Nanobody design against a DUF3253 domain-containing protein

The target was a DUF3253 domain-containing protein from Aquiflexum gelatinilyticum.

Target sequence: MANFPDSENPNILTLAIMEMCRVRKGEEFRPEDVVKWLFPESWEYFVEDVHAAMDDLQKKGKIEVLENGEPVCSEGFANADLRIRSKS

Starting nanobody, numbered sequentially along the chain: QVQLQESGGGLVQAGDSLRLSCTTSGSISSLNPMGWFRQAPGEEREFGASITDSGITNYADSVKGRFTISRDNAKNTVYLQMNSLKAEDTAVYYCAAWRLLRSGGSGEARYWGQGTQVTVSS

In silico complex, binder last:
């Protein structure tokens, strides 16, 4: 039986971020909102993971990351005030 | 290792209903959340629905009100009841799950099924 290699399977948090972009219709949201949505009882354990997914999407040009309303280059540092907005 | 197996796909007409099942080879209690994603031809895989071990559900806007996710822990199975199907629901539907980790776990999906085709004729 053929297994799906990890490189062919998308990161679920990346897909969840993109869905929240669609739901929010261009309004900004926190990366934590995504994991609170998926894991409401255990979201704190996934904060680092959702920031990593955010960084990946930003690197690929799929989203904007904002701090205090201004675009920034996220590097995965623990800062609670980052926001995500869909690009264009 | 947990294996996920989808079933219940098929060819139906617009307006019809289908129920998909995702059965796990191991205990479902270690998987939180579980969910359904779908991929139409030529498109990226997208979120459809998710359910936590406590029963909290979430849905994509495109399926909200038409699809219902549920779980049966005794059967180690998650279901997706799809009502009022539309041609745009045509896709391969994948079951996915995370393993619950208490100490800074990965948010990456730990497990994906092989997919089941749903085709909705207009």
């Amino acid at each position: 039986m053929a297994n799906f290699p990890d490189s062919e399977n998308p990161n679920i948090l990346t897909l969840a971020i993109m869905e929240m972009c669609r739901v929010r219709k261009g309004e900004e949201f926190r990366p934590e909102d995504v994991v609170k949505w998926l894991f409401p009882e255990s979201w704190e354990y996934f904060v680092e993971d959702v920031h990593a997914a955010m960084d990946d999407l930003q690197k690929k040009g799929k989203i904007e990351v904002l701090e205090n309303g201004e675009p920034v280059c996220s590097e995965g540092f623990a800062n609670a005030d980052l926001r995500i907005r869909s690009k264009s | 290792q947990v294996q996920l197996q989808e079933s219940g796909g098929g060819l139906v007409q617009a307006g019809d209903s289908l129920r998909l099942s995702c059965t796990t080879s191991g205990s479902i209690s270690s998987l939180n959340p579980m969910g359904w994603f779908r991929q139409a031809p030529g498109e990226e895989r997208e979120f459809g629905a998710s359910i936590t071990d406590s029963g909290i559900t979430n849905y994509a806007d495109s399926v909200k009100g038409r699809f219902t996710i549920s779980r049966d822990n005794a059967k180690n199975t998650v279901y997706l009841q799809m009502n009022s199907l539309k041609a745009e629901d045509t896709a391969v539907y994948y079951c996915a799950a995370w393993r619950l980790l208490r100490s800074g776990g990965s948010g990456e999906a730990r497990y994906w099924g092989q997919g089941t085709q749903v085709t909705v004729s207009s």

Every structure and binding outcome here came from computational prediction, and none was measured.

The first trial made the substitutions S54T/N58S in CDR2, and the complex was predicted to form less readily than with the starting nanobody. Neither sequence settled into a reliable pose, so no contact could account for the decline. The starting design remained the reference, the best design so far and the parent of the next trial.

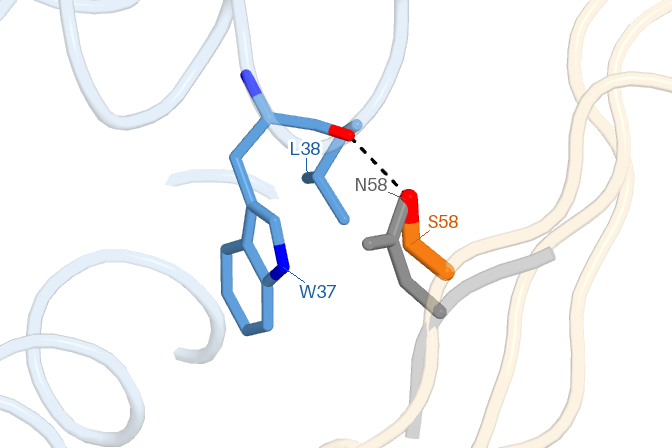
N58S with target Trp37 and Leu38, showing the old side chain in gray, the new one in orange and target residues in blue. Each close-up shows one of several predicted models, with close polar atoms joined by dashes; the text follows the consensus of the predictions, so the two can differ.

With N32D/W98R in place, in CDR1 and CDR3 respectively, predicted binding was weaker than for the reference. The pair added opposite charges and removed a large aromatic ring, but placement on the target was still uncertain and gave no explanation. Both substitutions were dropped.

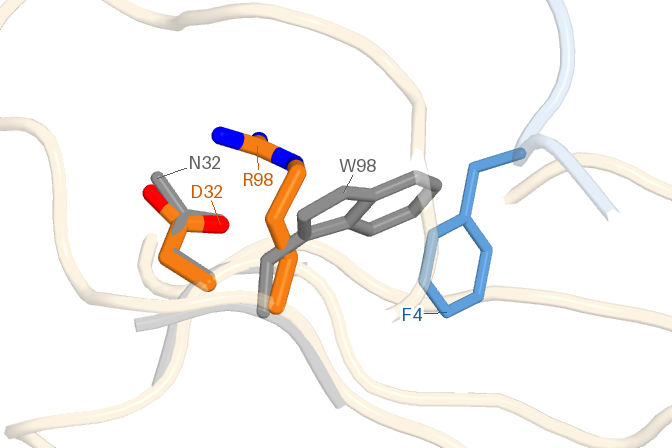
N32D/W98R with target Phe4, the old binder overlaid on the new pose.

In silico, the affinity of the N58R variant improved over the reference. A well-defined pose emerged, in which Arg58 of CDR2 hydrogen bonded to the backbone of target Trp37 and packed against that residue. Arginine probably suited the spot because its long aliphatic stem can lie against an aromatic ring while its tip donates hydrogen bonds. This variant became the reference.

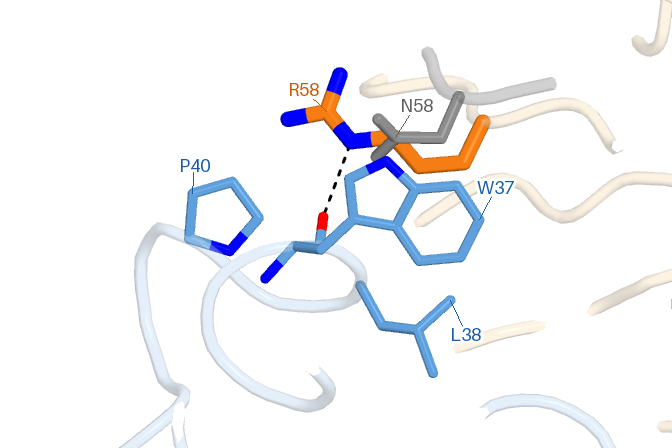
N58R with target Trp37, Leu38 and Pro40.

Upon the CDR3 substitutions G104R/E108Y, the modelled complex formed more readily. Binder Glu108 had sat against target Asp49, pairing negative charges. Tyr108 kept that packing without the charge and added a hydrogen bond to target Asn11. Arg104 only grazed target Glu44, where glycine had made no lasting contact. Elsewhere, binder Phe47 gained contact with target Leu15, and Arg58 with target Leu38. Relief of repulsion was a plausible cause, though the two substitutions were not separated. Both were carried forward.

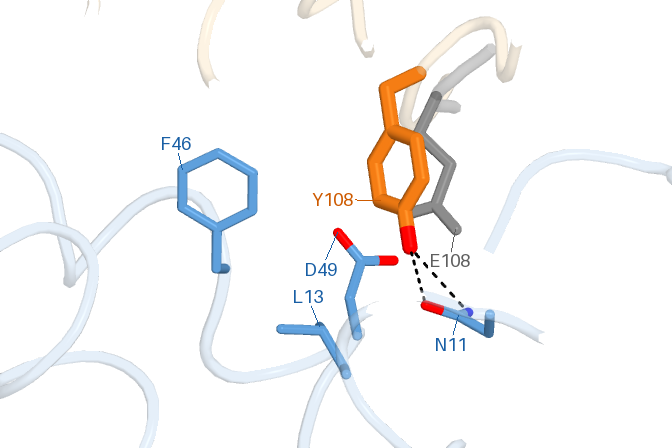
E108Y with target Asn11, Leu13, Phe46 and Asp49.

With L100F/R110I in CDR3, binding was predicted to be much weaker than for the reference. Binder Leu100 had rested against target Tyr45, and Arg110 against target Asn11, but the variant had no dependable pose. A bulkier ring at 100 or a purely hydrophobic side chain beside the polar Asn11 could have been responsible. The reference stood.

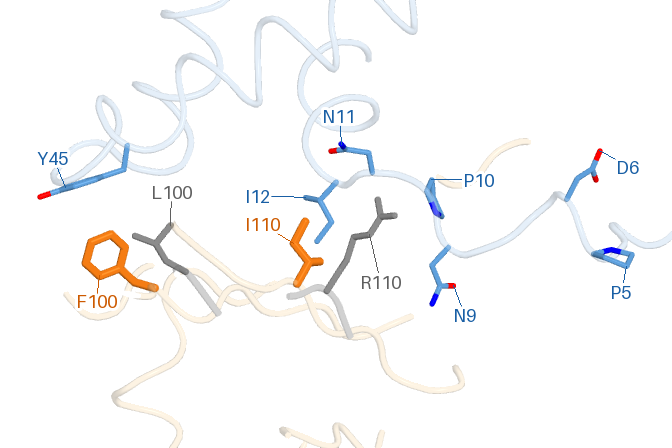
L100F/R110I with target Asn9, Pro10, Asn11, Ile12 and Tyr45.

The computed affinity of the single R110D variant declined relative to the reference. Binder Asp110 kept the contact with target Asn11, and also packed against target Ile12 and hydrogen bonded to its backbone. However, binder Phe47 lost target Leu15, and Arg58 lost target Leu38. The local gain apparently did not repay the loss of hydrophobic packing elsewhere, and the substitution was not kept.

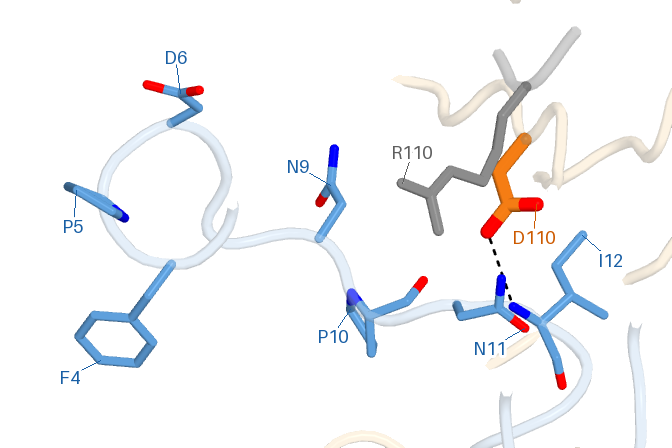
R110D with target Asn9, Pro10, Asn11 and Ile12.

Upon S54I/R104G, the complex was predicted to form far less readily, and the pose became unreliable. Binder Ser54 had hydrogen bonded to target Glu41, which an isoleucine side chain cannot do, while the return to glycine removed the glancing contact of Arg104 with target Glu44. Either could have mattered, and neither was retained.

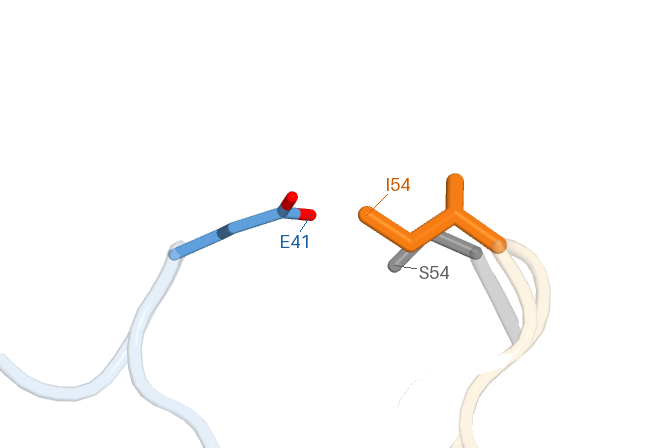
S54I with target Glu41, the variant overlaid on the earlier design's pose.

With R58T/R110G in place, modelled binding was weaker than for the reference. The shorter Thr58 still touched target Trp37, but lacked the backbone hydrogen bond and the contact with target Leu38, and Gly110 held no stable contact. The pose shifted, bringing binder Thr52 against target Pro40 while separating Phe47 from target Leu15 and breaking the bond from Tyr108 to target Asn11. Trimming both arginines seemed to loosen the wider interface, and the reference was unchanged.

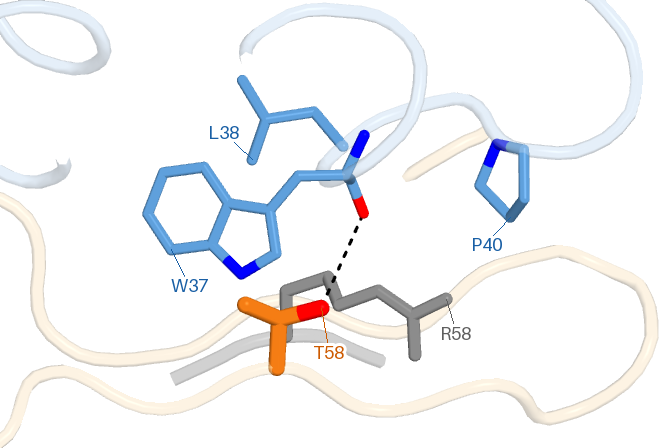
R58T with target Trp37, Leu38 and Pro40.

In silico, the affinity of the S50K/W98L variant fell far below that of the reference. Binder Ser50, in CDR2, had only brushed target Leu38, and Trp98 had packed against target Ile12. The variant could not be placed with confidence. A long, charged lysine may have fitted poorly beside Leu38, but the smaller side chain at 98 could also have contributed. The pair was discarded.

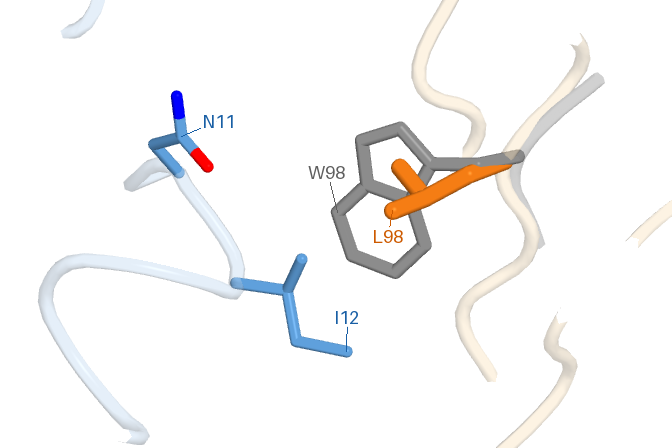
W98L with target Asn11 and Ile12, the variant overlaid on the earlier design's pose.

Upon R58G alone, the predicted complex formed much less readily. Glycine offered nothing to replace the hydrogen bond to the backbone of target Trp37 or the packing on Trp37 and Leu38, and no clear pose remained. This supported reading binder Arg58 as an anchor, and it stayed in the reference.

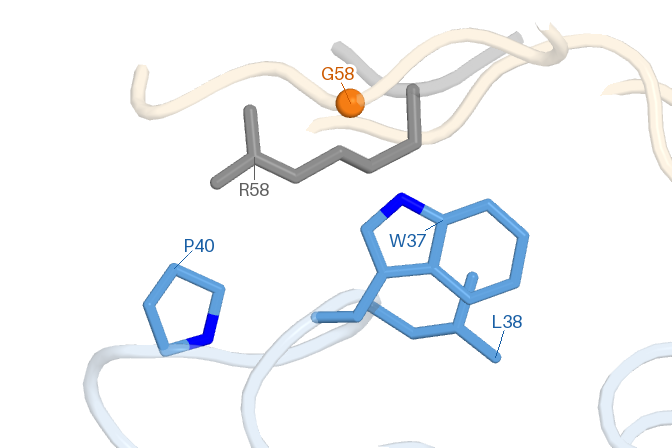
R58G with target Trp37, Leu38 and Pro40.

With W98K/R110D in CDR3, predicted binding was much stronger than for the reference. Lys98 packed against target Leu13, whereas the tryptophan had lain on Ile12. Asp110 left target Asn11, packed against Ile12 and hydrogen bonded to its backbone. Binder Ala96 also reached Ile12, and Phe47 gained target Ala16. The contact between binder Leu100 and target Tyr45 was lost, as was the bond from Tyr108 to target Asn11.

Because R110D alone had been unfavorable, W98K made the difference in this background, although lysine was never tried without Asp110. The slimmer, flexible side chain may have let Ile12 settle closer to the nanobody, and the opposite charges at 98 and 110 may have supported each other. This variant became the reference.

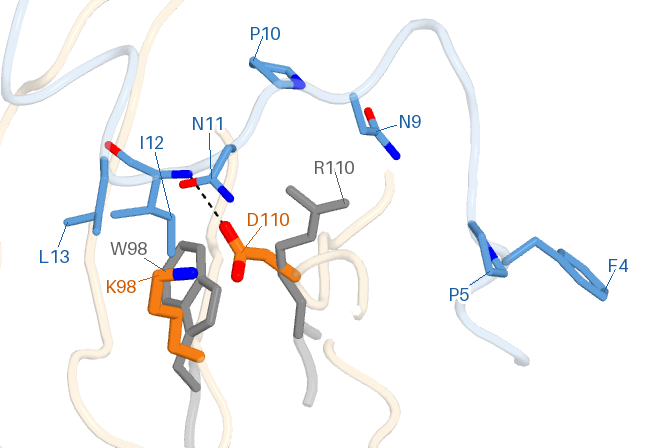
W98K/R110D with target Asn11, Ile12 and Leu13.

The computed affinity of the R104I variant dropped sharply relative to the new reference, and its pose was uncertain. Binder Arg104 had made no persistent target contact in that reference, so contacts did not explain the result. A longer-range attraction to this acidic target, or an effect on the shape of CDR3, was possible. Arginine was retained.

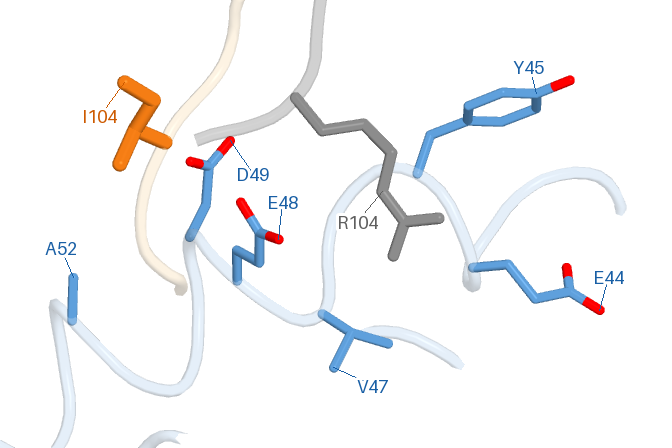
R104I with target Glu44, Tyr45, Glu48 and Asp49, the variant overlaid on the earlier design's pose.

Upon S54P/G105R, the complex was predicted to form far less readily, with no trustworthy pose. Proline could not reproduce the hydrogen bond from binder Ser54 to target Glu41 and would have constrained CDR2. Gly105 had no stable target contact, but replacing it may have restricted the CDR3 backbone. The effects could not be separated, and both substitutions were dropped.

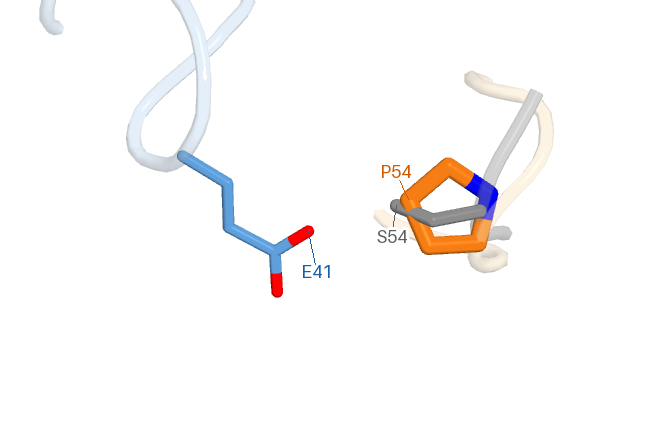
S54P with target Glu41, the variant overlaid on the earlier design's pose.

With A109Y in place, modelled binding was much weaker than for the reference. Binder Ala109 had not engaged the target consistently, and the variant lacked a defined pose, so no particular contact explained the loss. A large ring next to Asp110 may have crowded the interface or rearranged CDR3. Alanine was kept.

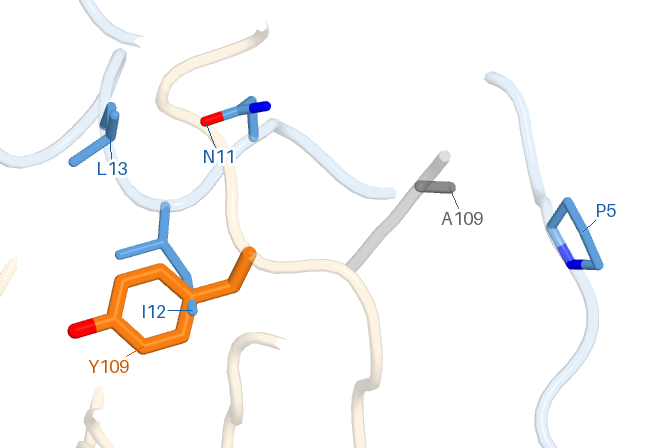
A109Y with target Pro5, Asn11, Ile12 and Leu13, the variant overlaid on the earlier design's pose.

In silico, the affinity of the S54R variant was on par with the reference. Binder Arg54 formed a salt bridge with target Glu41 in place of the serine's hydrogen bond. The cost of desolvating and ordering a long charged side chain may have offset the added attraction. The reference kept Ser54.

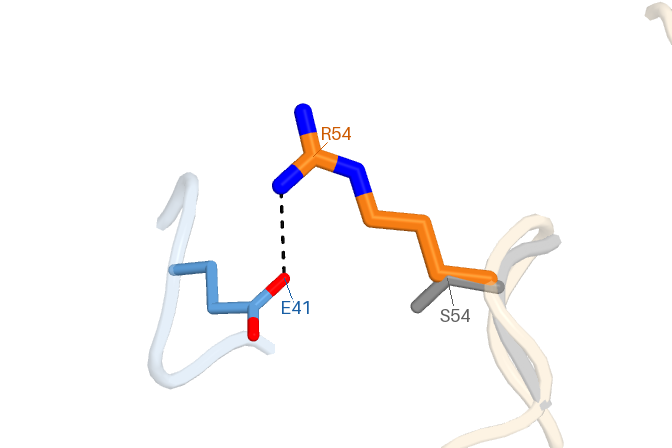
S54R with target Glu41.

Upon R58I/R104G, the predicted complex formed much less readily. The nanobody took a different pose, with Ile58 away from target Trp37 and Leu38 and lying instead on target Leu15, Ala16 and Glu19. The backbone of binder Gly104 hydrogen bonded to target Asn11. These new contacts apparently could not replace the earlier arrangement, but both arginines had been removed and the loss could not be assigned to one. The variant was not adopted.

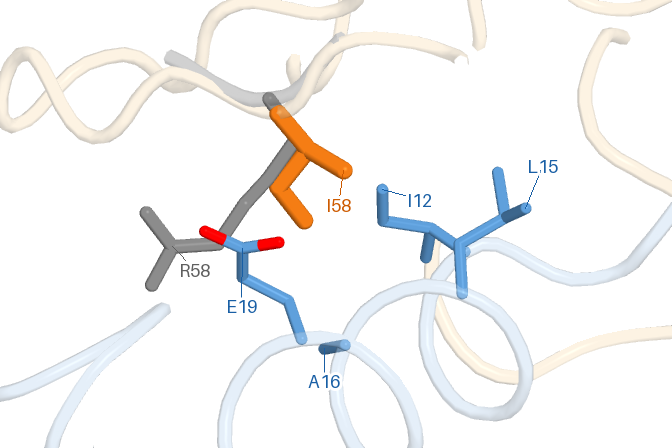
R58I with target Ile12, Leu15, Ala16 and Glu19, the old binder overlaid on the new pose.

The best design overall carried N58R/W98K/G104R/E108Y/R110D. It had a confidently modelled interface and was predicted to bind far better than the starting nanobody.

Final sequence: QVQLQESGGGLVQAGDSLRLSCTTSGSISSLNPMGWFRQAPGEEREFGASITDSGITRYADSVKGRFTISRDNAKNTVYLQMNSLKAEDTAVYYCAAKRLLRSRGSGYADYWGQGTQVTVSS

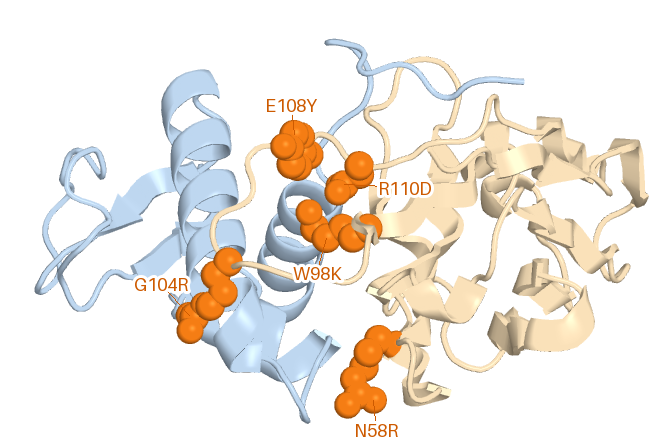
The whole final complex, with the target in pale blue, the binder in pale orange and side chains that differ from the start as orange spheres.

The predictions favored a binder that covered the target's hydrophobic helical surface and hydrogen bonded to its backbone. Binder Arg58 was the best-supported anchor, long enough to pack on target Trp37 and Leu38 while bonding to the Trp37 backbone. Lys98 and Asp110, best taken together, engaged target Leu13 and Ile12, with Ala96 also against Ile12. Framework aromatics supplied much of the remaining packing, though none was varied: Phe37 on target Ile12 and Leu15, Phe47 on Leu15, Ala16, Glu19, Trp37 and Leu38, and Trp112 on Asn9, Pro10 and Leu15.

Around this core, binder Asn32, Pro33 and Thr52 met target Phe39, and Ile56 covered target Pro40 and Glu41. A hydrogen-bond donor, serine or arginine, suited position 54 opposite Glu41. Binder Glu44 formed a salt bridge with target Lys62, and binder Arg45 hydrogen bonded to target Asn9. Binder Asp61 bonded to target Glu19 through its backbone but also brought like charges together, and was left untested.

The predictions argued against shortening Arg58, introducing Asp110 while Trp98 remained and, more tentatively, placing an acid at 108 beside target Asp49. They also favored keeping arginine at 104 and a small side chain at 109, even though neither held a lasting contact with the target.